The target, ribosome biogenesis protein BRX1 homolog: MAVQRKRKSKMSRKAKVRKLNGENKVENEEEQVTNELTDMPTVSKKRWTNKQRVLIFTSRGITYKGRHLVKDLRNLMPHTKTDVKMDRKSDLLMVNEIAEIKNCNKCVFLVGKKKRDVYMWVSNVPHGPSALFHMEYLNMMDELKFTGNCLTSSRPILSFDENFDTTPHMQLLKELFIQVFGTPNFHPKSQPFVDHVFNFSQRDGKIWFRNYQIVEENGDLVEIGPRFTMTLARILSGSFGGPVLYINPDYKSPNLIRHLQGKKGSTKYVDKQAAITRRRMEKTDKTFATDETDLLFTTSTETKT

The starting design, a 69-residue minibinder: MKKENFKAFLSGIGFLLITRLKEEAENEDELIEKLKIELEKIAMENPGIVSVDVDEILEIIKDVLREYN

A model of the two together, with the target as the first chain:
């Protein structure tokens, strides 16, 4: 029983040891730890390092589309971890603690407002930077009647248009997205197969995400979803906090957009209220905190300063 | 873009790059050299903005990392 099996195991180990040289000191340490343990996870100390560990989760009160987008992204990104929904009253800085407990160095946090607006934070934890986006045009993979698909836990190629190389804030976002959306090589939960492309394109002041299957036969791209857009609102120097590095000058909050559209249905009362609001916005245009909803997600750090 | 704002961007990008570059480097000196190379590439890609000393940025990053270790 034990002797004959140990011999055959020993011969396999001896063959490996002989390749690495029986009992030289380096070989001994590697092999002492490890020949039974070469059945260890595909991660070795030298090949996979877990460099991008991403927490992805939501606040309470997020829309159905927001929840479903997280589900789709988690299916496409096997390297992600999740947690319970965060209470809407919680301080955003608490997200940093949750990420550290989960041993994550990146975070994707989706927040809902007024049961219709979806925002996304993407952060490098704990040092920053972090970015806040307004999300629009969410289409889930199961809503889209595309015929393509990708393998479960396969890896993407990341594709960025040339606009991601032209300004410092876009270069920052490119590196952040590479580290968040890219599945690390040799990650234990990933397959060693690359069959889809995550594409990030900037148009009309928005970043457009699309996902495409690579058809093995001819290399054609077939869209499989999900789809969404990200309108950058701001970039912070820290993780969910710190000084503001960038404020997108073209950003308009959903509340502002809906208020301006409401002018078309005017009565005397509506016209008067819209005119009052417009005058306030014009008077405060240079100070730039124009939407109470946006303030709620950043005010725990901003109002104290 | 003003010089102070670009310094802040380079610092932010530097903190992002550390996680990626740590796995390619064998020690801290090699990590800092790889980080310097990457930051200098980014600075050269933005020549109309840049008068920032990358070595100054590297010292800021080192100091922050030491405070939290």
């Amino acid at each position: 029983m034990a002797v004959q099996r140990k011999r055959k195991s020993k011969m396999s180990r001896k063959a490996k040891v002989r390749k690495l040289n029986g009992e030289n000191k380096v070989e001994n340490e590697e092999e002492q730890v490890t020949n039974e343990l070469t059945d260890m996870p595909t991660v070795s100390k030298k090949r996979w390092t877990n460099k991008q560990r991403v927490l992805i989760f939501t606040s309470r009160g997020i829309t159905y589309k927001g929840r479903h987008l997280v589900k789709d992204l988690r299916n496409l990104m096997p390297h992600t971890k999740t947690d319970v929904k965060m209470d809407r009253k919680s301080d955003l800085l608490m997200v940093n603690e949750i990420a550290e407990i989960k041993n994550c160095n990146k975070c994707v946090f989706l927040v809902g407002k007024k049961k219709r607006d979806v925002y996304m934070w993407v952060s490098n934890v704990p040092h920053g930077p972090s970015a806040l986006f307004h999300m629009e045009y969410l289409n889930m993979m199961d809503e889209l009647k595309f015929t393509g698909n990708c393998l479960t836990s396969s890896r993407p190629i990341l594709s960025f248009d040339e606009n991601f190389d032209t300004t410092p804030h876009m270069q920052l976002l490119k590196e952040l997205f590479i580290q968040v959306f890219g599945t690390p090589n040799f990650h234990p939960k990933s397959q060693p197969f690359v069959d889809h492309v995550f594409n990030f394109s900037q148009r009309d002041g928005k970043i457009w995400f699309r996902n495409y299957q690579i058809v093995e036969e001819n290399g054609d791209l077939v869209e499989i979803g999900p789809r969404f857009t990200m309108t950058l609102a701001r970039i912070l120097s820290g993780s969910f906090g710190g000084p503001v590095l960038y404020i997108n000058p073209d950003y308009k909050s959903p509340n502002l957009i809906r208020h301006l559209q409401g002018k078309k249905g005017s009565t005397k009362y509506v016209d008067k209220q819209a005119a009052i609001t417009r005058r306030r916005m014009e008077k405060t245009d240079k100070t730039f905190a124009t939407d109470e909803t946006d303030l709620l997600f950043t005010t725990s750090t901003e109002t104290k300063t | 873009m003003k010089k102070e704002n670009f310094k802040a961007f380079l610092s932010g990008i530097g903190f992002l790059l550390i996680t990626r570059l740590k796995e390619e480097a064998e020690n801290e000196d090699e990590l800092i050299e790889k980080l310097k190379i990457e930051l200098e590439k980014i600075a050269m890609e933005n020549p109309g903005i840049v008068s920032v000393d990358v070595d100054e940025i590297l010292e800021i990053i080192k100091d922050v990392l030491r405070e939290y270790n």

The site centred on a helical stretch of the target bearing P168, Q171, L172, E175 and Q179, together with strand residues N124 and P129 and the loops around K51 and H127. The binder's first helix made most of the contacts. All structures and outcomes here were computed, and no experiment backs any statement about binding.

## Variant 1: T19→N/E23→V

The short version for T19→N/E23→V: likely no change in predicted binding. In the binder's first helix, T19 had only grazed the target, whereas N19 hydrogen-bonded to target N124 and, through backbone, to Q52. Binder V23 lay against target T49 but lacked the glutamate's hydrogen bond to the backbone of target K51. The binder shifted, and gains may have offset losses. Neither change was kept.

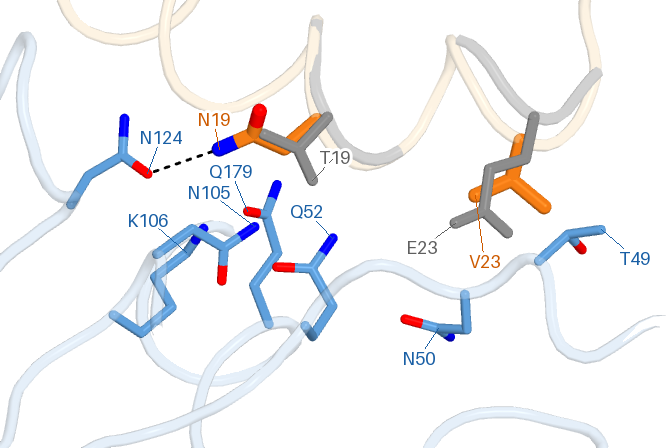
T19→N/E23→V, with old side chains in gray, new ones in orange, and target residues including T49, Q52 and N124 in blue. Only one of the repeated predictions is pictured each time, with dashes for its possible hydrogen bonds; the description keeps to bonds found in a majority of the models.

## Variant 2: F15→M/R20→N

Against the starting design, F15→M/R20→N was predicted to be equivalent. Binder M15 preserved the backbone hydrogen bond to target N124 and the packing against H127. Binder position 20 traded a salt bridge with target E175 for a hydrogen bond to Q52, and in the shifted pose binder E45 lost its bond to target Q171. The salt bridge seemed dispensable in this setting, but the starting design stayed.

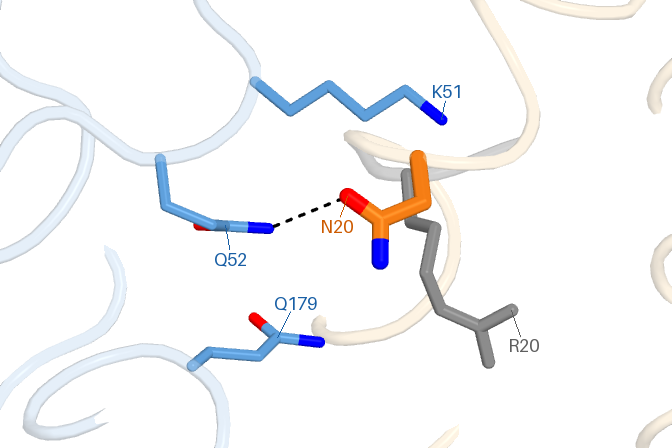
R20→N near target K51, Q52 and Q179, with the old binder laid onto the new pose.

## Variant 3: E23→L/V64→A

With E23→L/V64→A, the modelled binder appeared to bind about as tightly as the starting design, which was retained. Leucine cannot hydrogen-bond through its side chain, and binder L23 left target K51 to rest on N50. Binder position 64 remained marginal. As the pose moved, binder T19 settled against target Q52, while binder F15 lost its backbone bond to target N124.

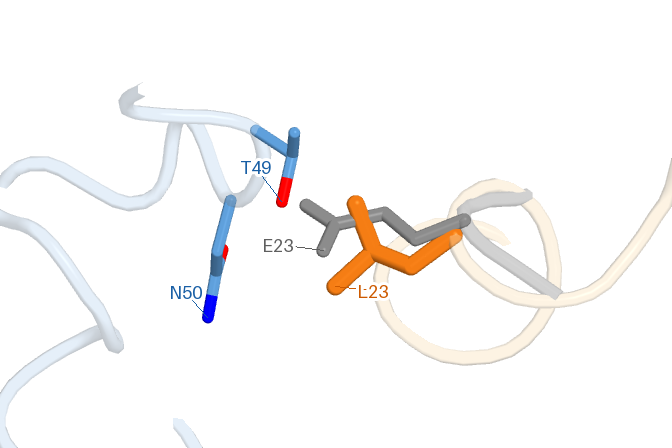
E23→L near target T49 and N50, with the old binder laid onto the new pose.

## Variant 4: V64→A

With the starting design as the baseline, V64→A alone left predicted affinity about level and was not kept. In the binder's third helix, valine and alanine both merely brushed target H127, so trimming the side chain probably removed little of use.

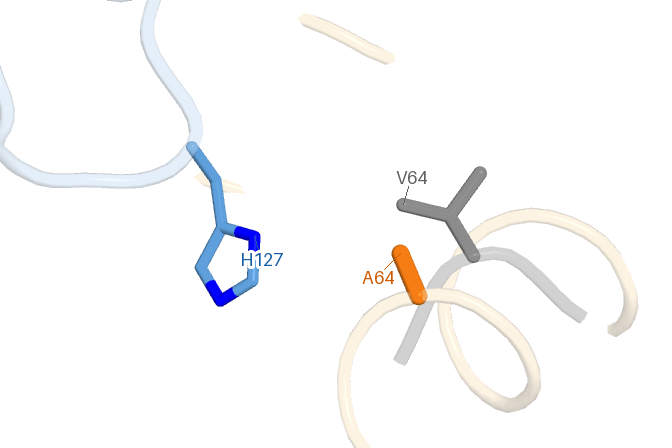
V64→A beside target H127.

## Variant 5: E23→L/I49→T

In short, E23→L/I49→T likely made no difference to predicted binding, and the starting design stood. Binder L23 again exchanged target K51 for N50, with a shift that brought binder T19 against target Q52. In a binder loop, I49 had skimmed target P168, and the more polar T49 found no lasting partner.

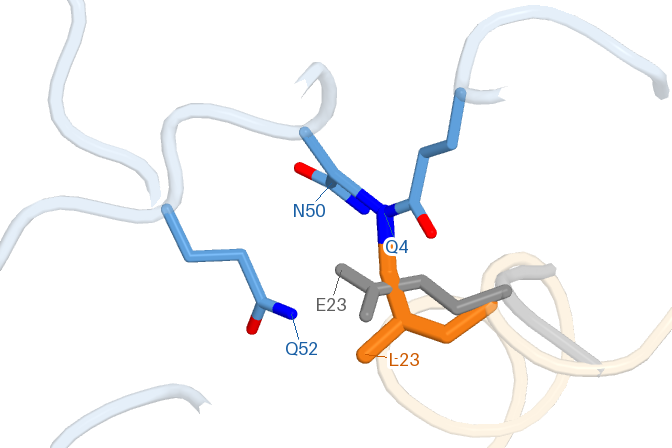
E23→L near target N50 and Q52, with the old binder laid onto the new pose.

## Variant 6: T19→S

Compared with the starting design, T19→S was predicted to bind far better. Binder T19 had sat loosely beside target Q52, K106 and Q179. S19 hydrogen-bonded to both K106 and Q179 and made a backbone hydrogen bond with Q52. The pose shifted, taking binder L65 off target H127.

Serine keeps threonine's hydroxyl but lacks its methyl group, which plausibly let it fit this polar cluster more closely than threonine or the larger asparagine. This variant became the best design so far.

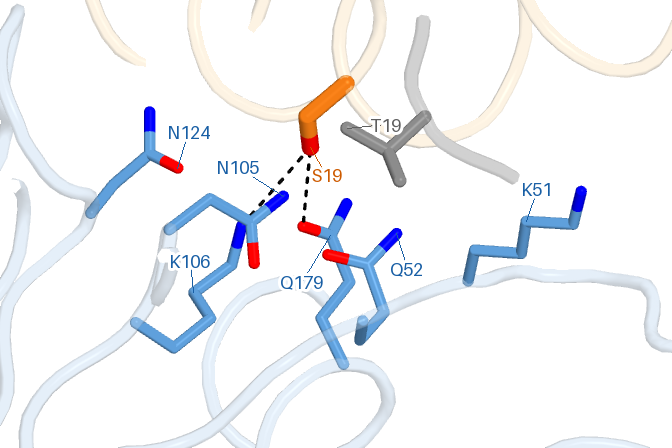
T19→S among target Q52, K106, N124 and Q179.

## Variant 7: F9→L/E45→S

With F9→L/E45→S, the binder was predicted to bind more tightly than the best design so far. In its first helix, L9 kept the phenylalanine's contacts with target P168, H169 and L245 but gave up L172 and Y246. In its second, S45 hydrogen-bonded to target Q171 as glutamate had. Smaller side chains may have fitted more easily, though the contacts did not explain the gain and neither change was tested alone. Both were carried forward with S19.

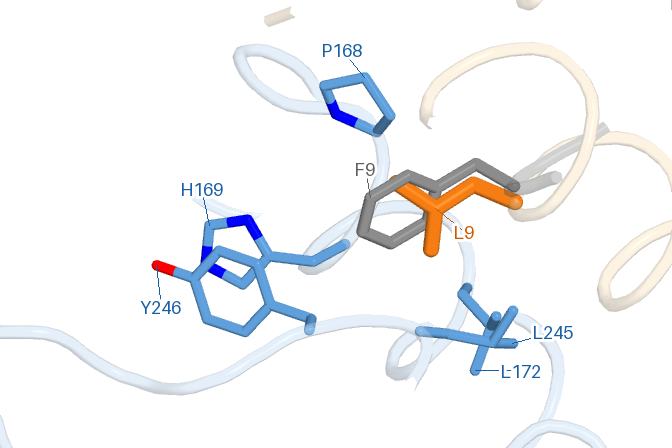
F9→L beside target P168, H169, L172, L245 and Y246.

## Variant 8: L16→H

Relative to the best design so far, L16→H sharply lowered predicted affinity and was discarded. Binder L16 had nestled among target N124, P129, L172, E175 and L176, with a backbone hydrogen bond to Q179. With histidine, the binder could not be placed reliably. A flat, polar ring probably suited this largely nonpolar pocket poorly.

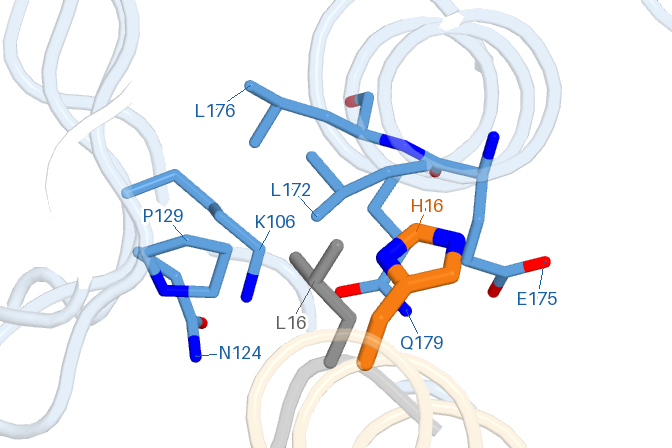
L16→H laid onto the earlier design's pose, near target P129, L172 and L176.

## Variant 9: I49→Y/Y68→R

The prediction for I49→Y/Y68→R: likely worse binding than the best design so far. Binder I49 had by now settled against target P168, a contact Y49 did not hold. In the binder's third helix, R68 still leaned on target H127, and elsewhere binder I13 reached target Q171. Losing either the loop's nonpolar contact or the aromatic ring at 68 could have been responsible. Both changes were dropped.

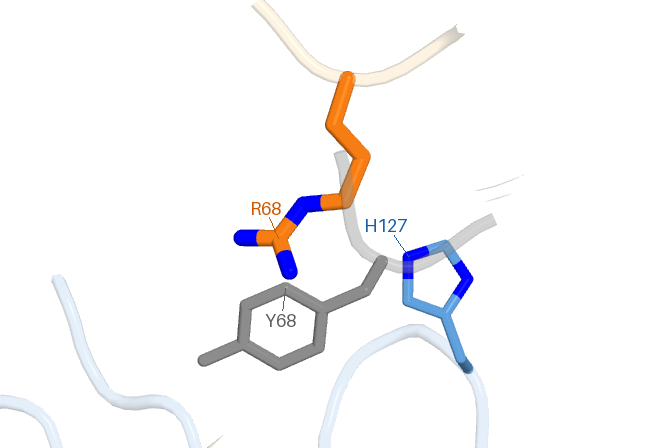
Y68→R beside target H127, with the old binder laid onto the new pose.

## Variant 10: E23→Q/Y68→R

Set against the best design so far, E23→Q/Y68→R came out worse in predicted binding and was dropped. Binder Q23 kept the hydrogen bonds to the backbone of target N50 and K51 and added packing against W48 and N50. However, binder R68 had no stable contact with target H127, and binder S19 lost its bond to target Q179. Two setbacks now shared Y68→R, which cast suspicion on it without isolating it.

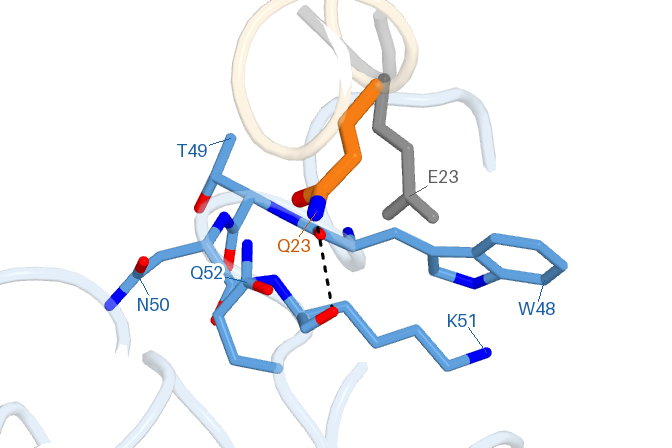
E23→Q beside target W48, N50 and K51.

## Variant 11: L17→S

With L17→S, the modelled binder appeared to hold the target about as tightly as the best design so far, which stayed. Binder L17 had rested on target E175, which the short serine scarcely reached. Binder E23 gained packing against target N50, while binder E38 came near the like-charged target E175. The leucine's contact seemed to matter little.

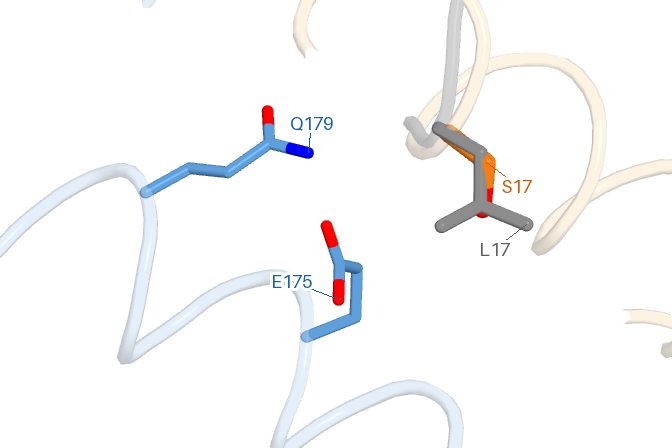
L17→S near target E175 and Q179.

## Variant 12: F6→L/L17→Y

With the best design so far as the baseline, F6→L/L17→Y kept predicted affinity about level and was not adopted. Binder L6 still met target P168, and binder Y17 still met target E175. Binder I42 replaced I49 against target P168, binder N46 lost its bond to target Q171, and binder E23 stopped packing against target K51. The interface apparently absorbed these rearrangements.

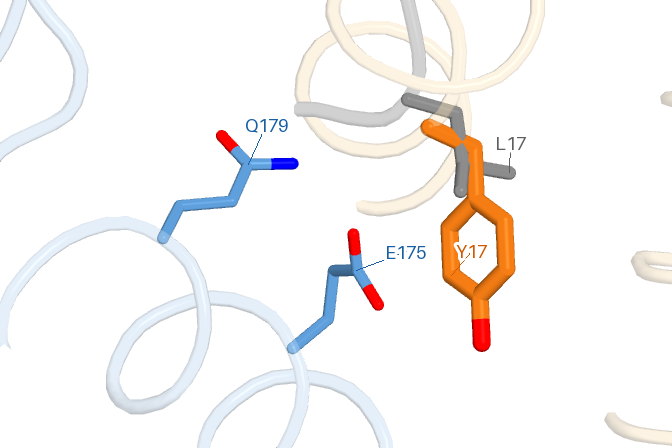
L17→Y near target E175 and Q179.

## Variant 13: F6→I/L16→E

The short version for F6→I/L16→E: far worse predicted binding than the best design so far. No reliable pose emerged, so the new contacts were unknown. Binder position 6, previously against target P168, stayed nonpolar, whereas E16 put a charge where leucine had met target P129, L172 and L176. Given the histidine result, the cost of burying glutamate was the likelier cause, though it was not isolated. Neither change was kept.

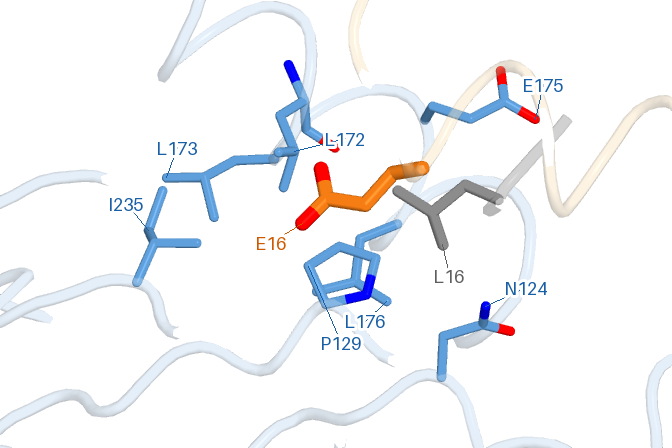
L16→E laid onto the earlier design's pose, near target P129, L172, E175 and L176.

## Variant 14: F6→L/M44→K

Against the best design so far, F6→L/M44→K was computed to bind worse and was set aside. Binder L6 stayed on target P168, and neither methionine nor lysine at 44, in the binder's second helix, touched the target consistently. The pose moved, but the contacts did not explain the decline.

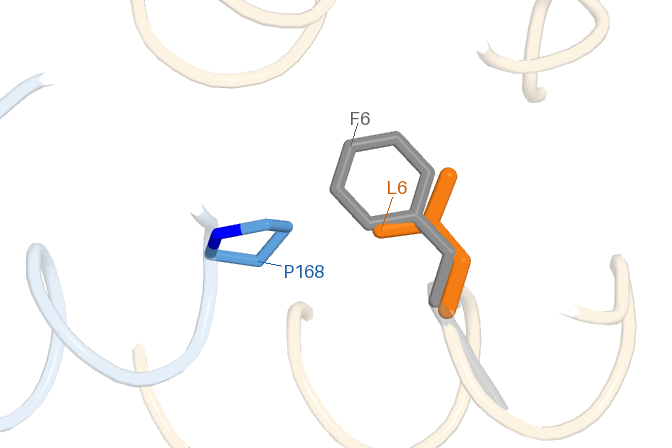
F6→L beside target P168.

## Variant 15: I13→V

With I13→V, the binder was expected to bind about as tightly as the best design so far, which was retained. Binder V13 kept the contact with target L172, and binder L9 now reached that leucine too, perhaps making up for the missing carbon.

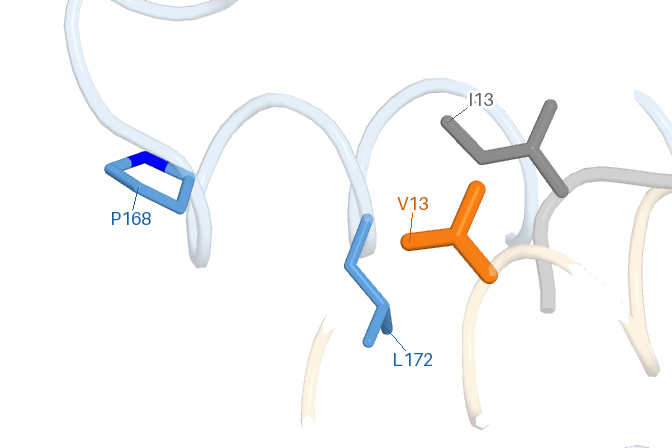
I13→V near target P168 and L172.

## Variant 16: R20→Y

Taking the best design so far as the baseline, R20→Y lowered predicted affinity and was not kept. Binder Y20 lay against target N50, E175 and Q179 instead of forming the salt bridge with E175. Binder I13 and L16 also gained packing against target Q171 and Q179, respectively. Since asparagine had lost the same bridge without evident cost, albeit in a different background, the trouble may have been a bulky ring that supplied no replacement polar bond.

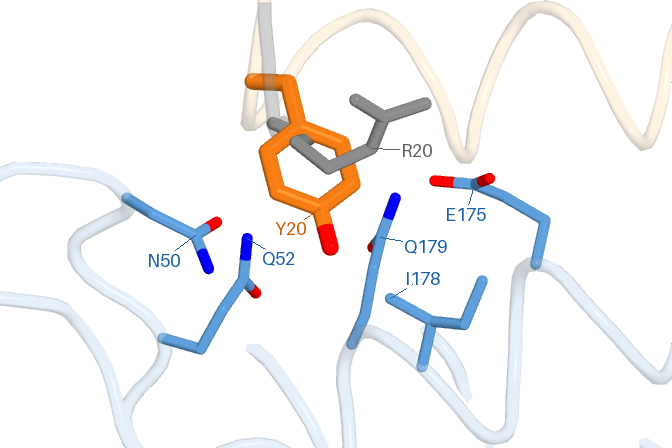
R20→Y among target N50, E175 and Q179.

## What the target wants

The best design overall carried F9→L/T19→S/E45→S and was predicted, with a confidently modelled interface, to bind far better than the start.

Its sequence: MKKENFKALLSGIGFLLISRLKEEAENEDELIEKLKIELEKIAMSNPGIVSVDVDEILEIIKDVLREYN

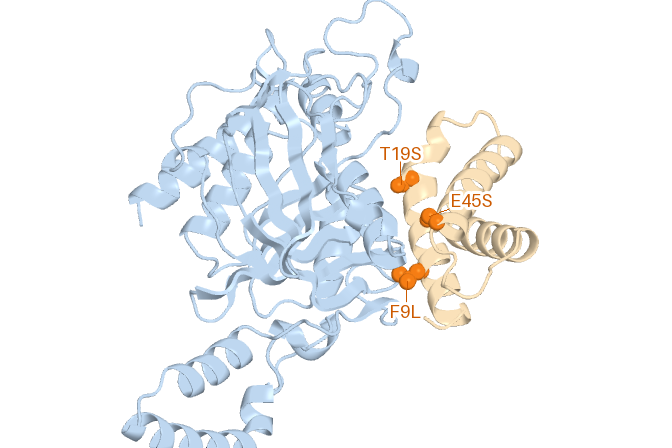
The whole final complex, with the target pale blue, the binder pale orange and the side chains that differ from the start as orange spheres.

The predictions favored an interface carried by the binder's first helix, with leucine at 16 in the pocket formed by target P129, L172 and L176, and a small hydroxyl side chain at 19 bonding to target K106 and Q179. They also favored, as a pair, binder L9 against target P168, H169 and L245 and binder S45 bonding to target Q171. Binder positions 13, 17 and 64 tolerated smaller side chains.

The changes to avoid, by these predictions, were above all a polar or charged residue at binder position 16, and then tyrosine in place of R20. Keeping binder I49 against target P168 and binder Y68 against target H127 also looked prudent, though that evidence came only from paired changes.